# Side-chain replacements in a nanobody against an ABM domain protein

The target was an ABM domain-containing protein from Gammaproteobacteria. Its site spanned helices, strands and a loop.

Target sequence: MSFQLLVQFPVKPDQVDGFLQLLQGAKSRIAAAEGCEGVEVLHSTENPGKVVLSEIWQSKELHDAYAEKMRASGSMNAMAEFLAGAPESEFFEIS

Starting nanobody: DVQLVESGGGLVQPGGSLRLSCAASESISGIVQMAWYRQGPGEQRELVAVIIRGWPDWYADSVKGRFTISRDNAKNMVYLLMSNLRPEDTAVYYCNRRRDLPWGQGTQVTVSS

Structure prediction before any mutation:
Amino acid sequence: MSFQLLVQFPVKPDQVDGFLQLLQGAKSRIAAAEGCEGVEVLHSTENPGKVVLSEIWQSKELHDAYAEKMRASGSMNAMAEFLAGAPESEFFEIS
Amino acid sequence: DVQLVESGGGLVQPGGSLRLSCAASESISGIVQMAWYRQGPGEQRELVAVIIRGWPDWYADSVKGRFTISRDNAKNMVYLLMSNLRPEDTAVYYCNRRRDLPWGQGTQVTVSS
Repeated sequence: MSFQLLVQFPVKPDQVDGFLQLLQGAKSRIAAAEGCEGVEVLHSTENPGKVVLSEIWQSKELHDAYAEKMRASGSMNAMAEFLAGAPESEFFEIS
Repeated sequence: DVQLVESGGGLVQPGGSLRLSCAASESISGIVQMAWYRQGPGEQRELVAVIIRGWPDWYADSVKGRFTISRDNAKNMVYLLMSNLRPEDTAVYYCNRRRDLPWGQGTQVTVSS
């Protein structure tokens, strides 16, 4: 059973273009990861600071393995400078 | 249902340290996000720190550089290491996965000379 992961980022308004560019690198790495079935970067049409990364994973375990590599590498450490607040994340079953 | 129980609070002098613990009733390995919140006397509950798998930790400006969130999946624990405590850190501290889920009892931290 596949899972949808949504990660919502509250981005500082003057940092959105840079953050979207940063996320293209993350999208490419996620798309290549074992167990990833799809990934999209979404930008709200009504709230300029709202960015959502949508990922589809074959299992939570495969996502966990990828996430551990990403934390160990430090490749997203620059992300904090772009954010106006805490990200929020949740897995969903695809109905 | 994963139940979360906070502990480790207490009375500490300004400049002191405490480590708060959040014990989960079941495995947290499949839980992507854990957070600490706090509520001071007469105040609204505020987000303090977030740990999200695959992304850098996030901290409120008021605690950045002094507090560290961490998780230990093998022990089903989330921690908040608090250093250089100030009287304004006095609050009931709660852990939760997201703000729209039920809250536990919390653990009281009191910073007083």

Numbering runs sequentially along each chain, without an antibody scheme. All structures and binding outcomes here were computed, and no affinity measurement supports them. Each trial altered the best design so far, called the template.

## Trial 1: Q33N

Q33, in the binder's CDR1, lay against target E88 and hydrogen-bonded to the backbone of target S89. The replacement gave a much poorer predicted binder, with no reliable binding mode. Asparagine keeps the amide but may have been too short to reach the strand.

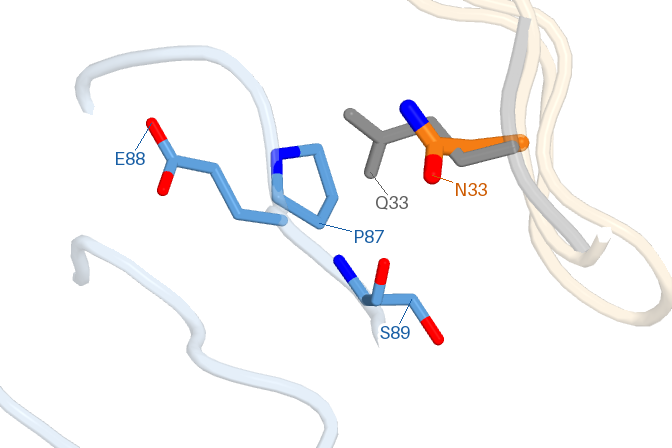
Q33N overlaid on the earlier pose near target P87, E88 and S89, with the old side chain gray, the new one orange and target residues blue. Each close-up shows one of several predicted models, with close polar atoms joined by dashes; only those that persist from model to model count as bonds in the text.

## Trial 2: G30I and Q33K

Binder G30 grazed target K60, D64 and F91, while Q33 bonded to target S89. Replacing both was expected to reduce affinity sharply. The complex could not be modelled confidently, leaving each replacement's share unknown.

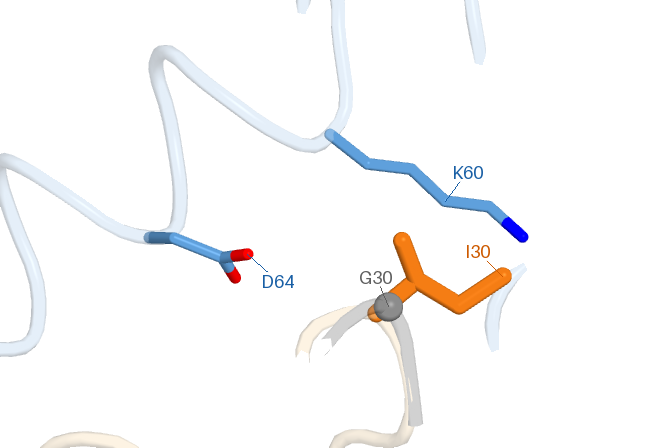
G30I overlaid on the earlier pose near target K60 and D64.

## Trial 3: V32I and I52L

Binder V32 touched target L5, S89 and F91, and I52, in CDR2, touched target P87 and S89. This variant was a far poorer predicted binder. I32 lost target L5 and L52 lost target S89, suggesting that shape mattered beyond hydrophobicity.

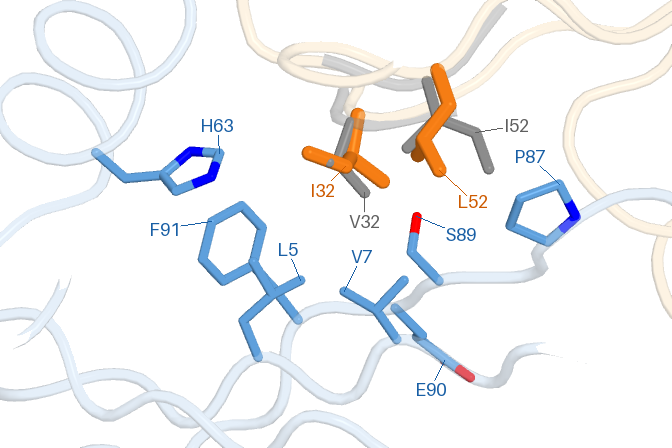
V32I and I52L near target L5, P87, S89 and F91.

## Trial 4: V32A and I52Y

The same binder residues, facing target L5, P87, S89 and F91, became alanine and tyrosine. The pair was expected to enhance affinity and entered the template.

A32 met target S89, E90 and F91, and Y52 added a hydrogen bond to the target P87 backbone. Binder G30 and R53 engaged target K60, although binder W55 lost some contacts. A smaller side chain beside a larger one may have seated the loops better, but neither was tested alone.

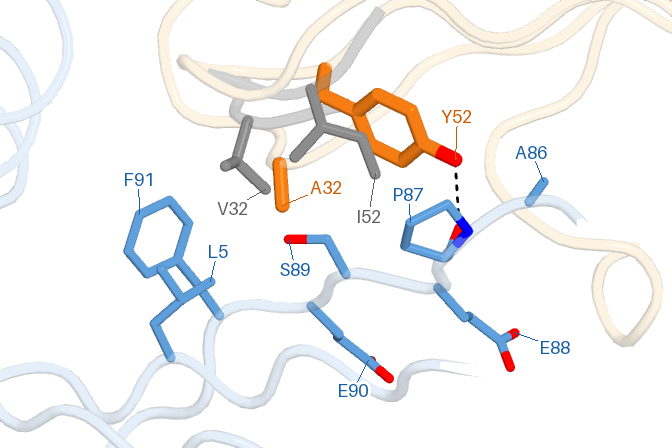
V32A and I52Y near target P87, S89, E90 and F91.

## Trial 5: A32G

Binder A32 rested against target S89, E90 and F91. Removing its methyl group produced a much poorer predicted binder. Glycine only brushed the strand, so the methyl probably supplied useful packing or restrained the loop.

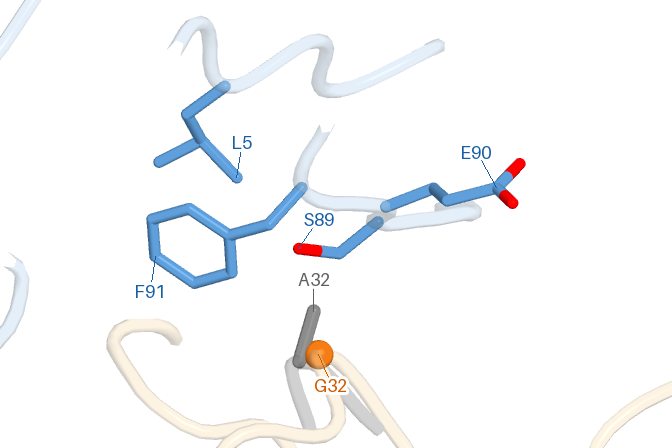
A32G near target S89, E90 and F91.

## Trial 6: A32F and R53T

Binder A32 sat on the target strand, while R53 touched target K60 and F91 and formed a salt bridge with target D64. Expected affinity fell steeply. F32 reached target H63 but left S89 and E90, and T53 could not supply the salt bridge. Either loss could have contributed.

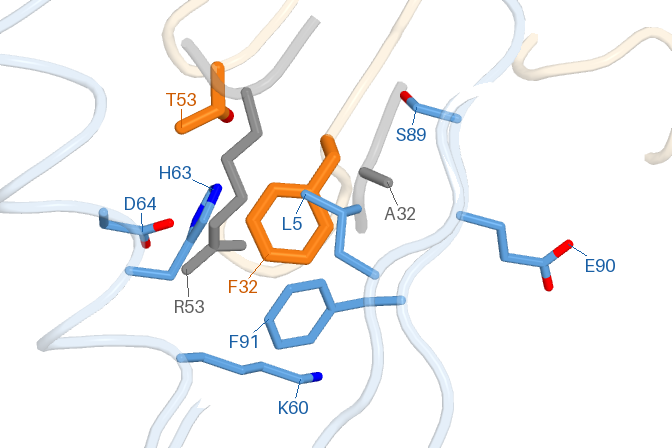
A32F and R53T near target H63, D64, S89 and F91.

## Trial 7: Y52W and R53E

Binder Y52 bonded to the target P87 backbone, and R53 paired with target D64. The result was a far poorer predicted binder, without a dependable pose. Glutamate may have been repelled by D64, and tryptophan lacked the tyrosine hydroxyl.

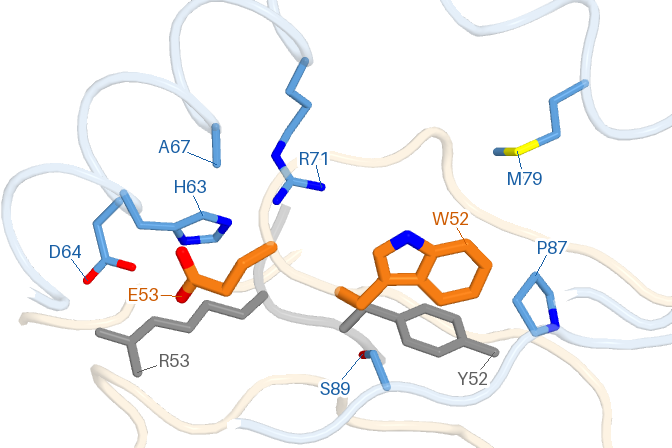
Y52W and R53E near target D64, R71 and P87.

## Trial 8: A32T and Y52F

Binder A32 touched target S89, E90 and F91, and Y52 bonded to target P87. These replacements were expected to reduce affinity greatly, and the binding mode became uncertain. Added branching at 32 or the missing hydroxyl at 52 could have been responsible.

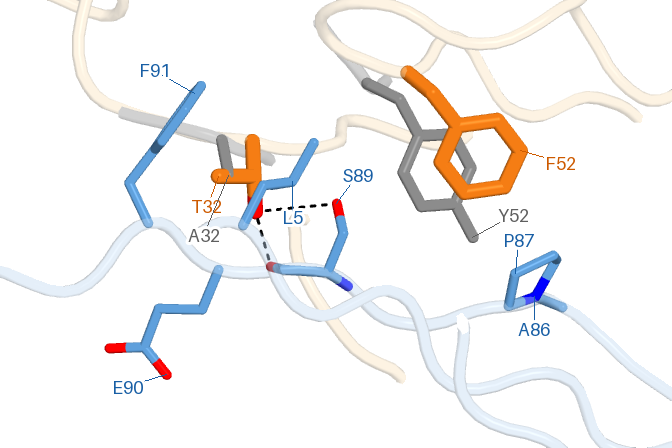
A32T and Y52F near target P87, S89 and F91.

## Trial 9: G30V and A32V

The backbone of binder G30 bonded to target K60, and A32 lay along the target strand. Two valines made a poorer predicted binder. V30 touched target K60 and E61 without that bond, and V32 regained target L5. Binder R53 lost its packing against target K60, D64 and F91, perhaps displaced by the added bulk.

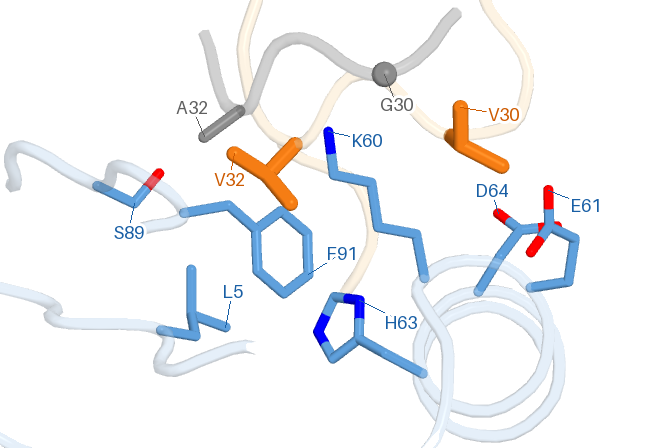
G30V and A32V near target L5, K60, E61 and F91.

## Trial 10: Y52W and R53Y

Binder Y52 and R53 held target P87 and D64, respectively. The variant was a much poorer predicted binder, with no trustworthy placement. A neutral residue at 53 also forfeited the salt bridge, though W52, shared with trial 7, might explain both results.

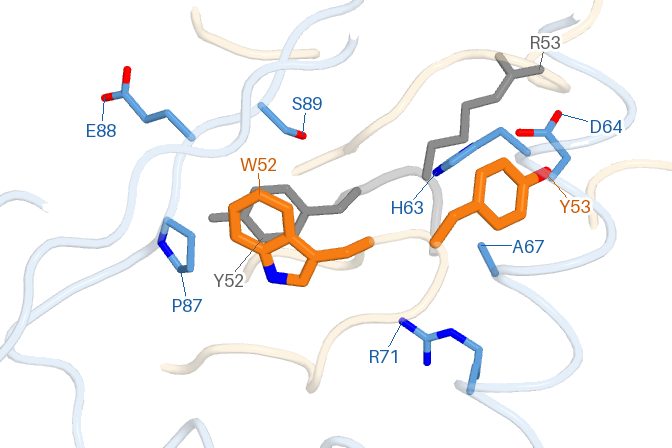
Y52W and R53Y near target H63, D64 and P87.

## Trial 11: W55K

Binder W55 nestled against target F9, M79 and P87. Lysine there was expected to reduce affinity severely, and no convincing complex emerged. A flexible, charged chain probably suited this nonpolar pocket poorly.

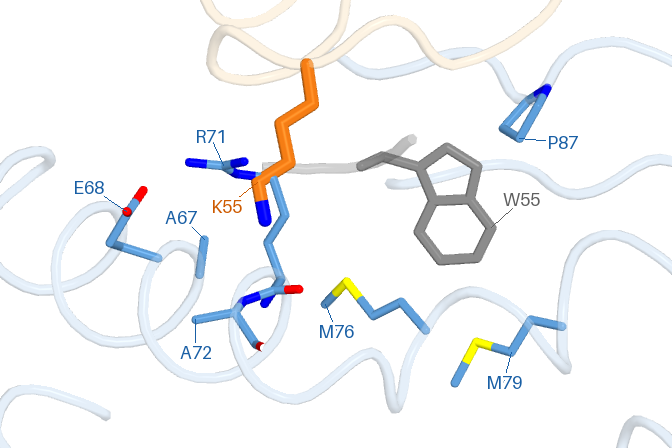
W55K overlaid on the earlier pose near target R71, M76, M79 and P87.

## Trial 12: I31Y

Binder I31 made no persistent target contact. Tyrosine gave a better predicted binder and joined the template. Y31 also lacked steady contacts, but neighbouring A32 gained a backbone hydrogen bond to target S89. The effect may have come through loop shape, which the contacts alone could not establish.

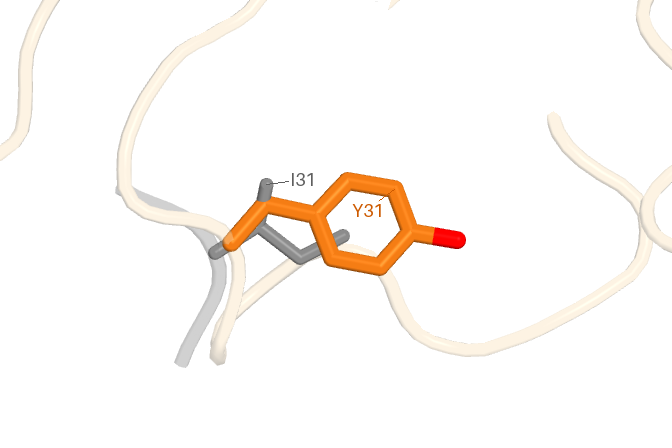
I31Y, with no target residue close enough to be drawn.

## Trial 13: G30R and A32V

Binder G30 bonded to target K60, while A32 bonded to target S89 and touched E90 and F91. A large drop in affinity was predicted. R30 found no steady partner, V32 retained only packing with target S89, and binder R53 lost target K60 and F91. As in trial 9, larger residues seemed to unsettle this region.

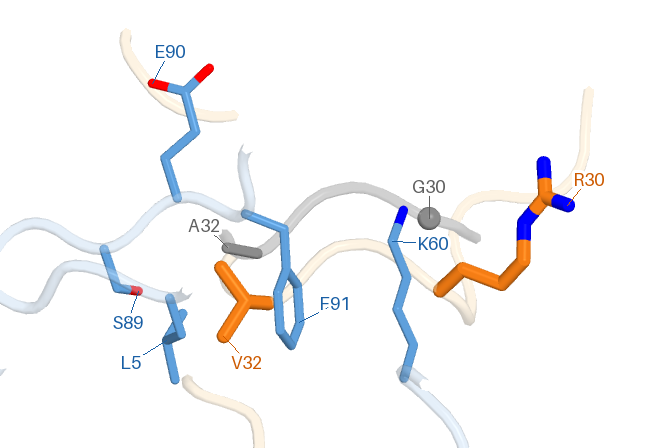
G30R and A32V near target K60, S89 and F91.

## Trial 14: V50L and G54R

Binder V50 skimmed target A86, and the G54 backbone bonded to target R71. The pair was expected to reduce affinity. Yet L50 packed against target A86, and R54 formed a salt bridge with target E55 and touched H63, Y66, A67 and M76. The cost of burying a large, charged group may have outweighed these contacts.

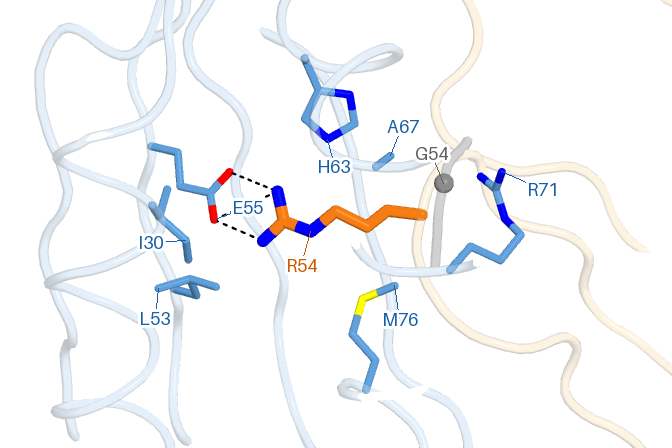
G54R near target E55, H63, A67 and M76.

## Trial 15: Q33S and W55V

Binder Q33 bonded to the target S89 backbone, while W55 touched target V7, F9, L53, M76 and M79. Shortening both yielded a far poorer predicted binder with an unresolved pose. Serine probably lacked the reach of glutamine, and valine the volume of tryptophan.

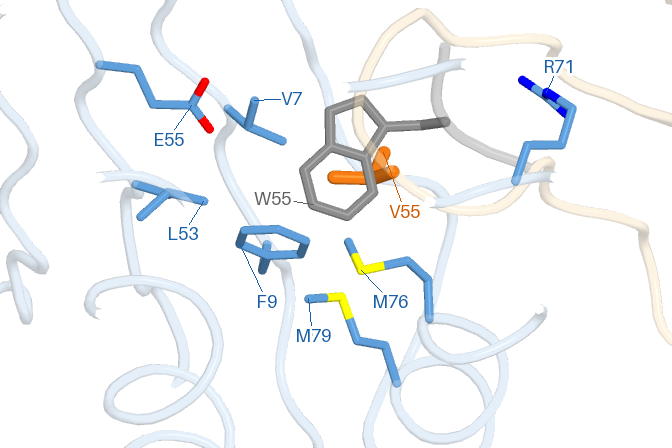
W55V near target V7, F9, M76 and M79.

## Trial 16: G54S and P56L

Binder G54 bonded to target R71 through its backbone, and P56 touched target M76. The variant was a better predicted binder and became the template.

S54 made only light contacts, while L56 spread across target R71, M76 and N77. The binder R53 backbone bonded to target R71, and binder W55 reached target A80. Leucine may have covered the helical surface more fully, though serine's contribution was not separated.

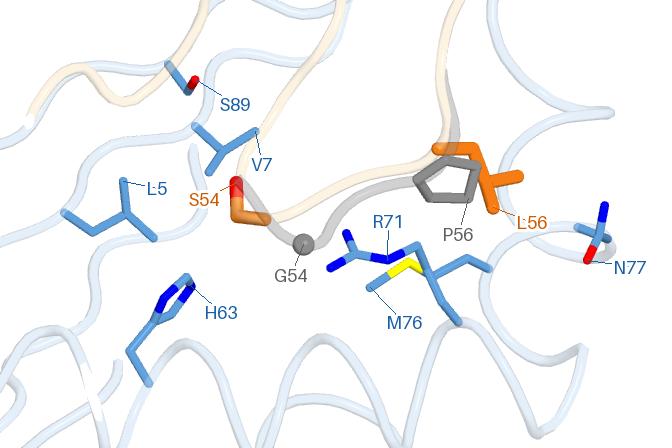
G54S and P56L near target H63, R71, M76 and N77.

## What the predictions favor

The best design carried I31Y, V32A, I52Y, G54S and P56L. It was a far better predicted binder than the start, with a confidently modelled interface.

Final nanobody: DVQLVESGGGLVQPGGSLRLSCAASESISGYAQMAWYRQGPGEQRELVAVIYRSWLDWYADSVKGRFTISRDNAKNMVYLLMSNLRPEDTAVYYCNRRRDLPWGQGTQVTVSS

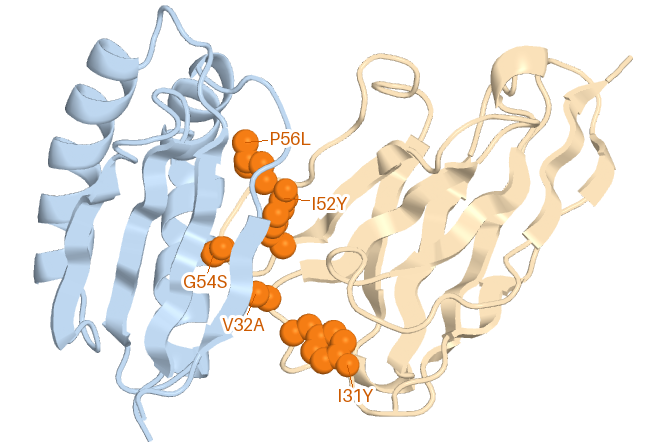
The final complex, with the target pale blue, the binder pale orange and the changed side chains as orange spheres.

Along the target strand, the predictions favored a compact alanine at binder position 32 and glutamine at 33, both bonding to target S89. Tyrosine at 31 helped without steady contact. Binder Y52 held target P87, while the unvaried W58 and R98 met target G85 and A86, and target E90, respectively.

Toward the helices, they favored glycine at binder position 30 beside target K60, arginine at 53 opposite target D64, and tryptophan at 55 among target F9, M76 and M79. A small serine at 54 paired well with a nonpolar leucine at 56.

The clearest things to avoid, each tested alone, were glycine at 32, asparagine at 33 and lysine at 55. Paired replacements also argued, less directly, against bulk at 30, 32 or 54 and against giving up Y52 or R53.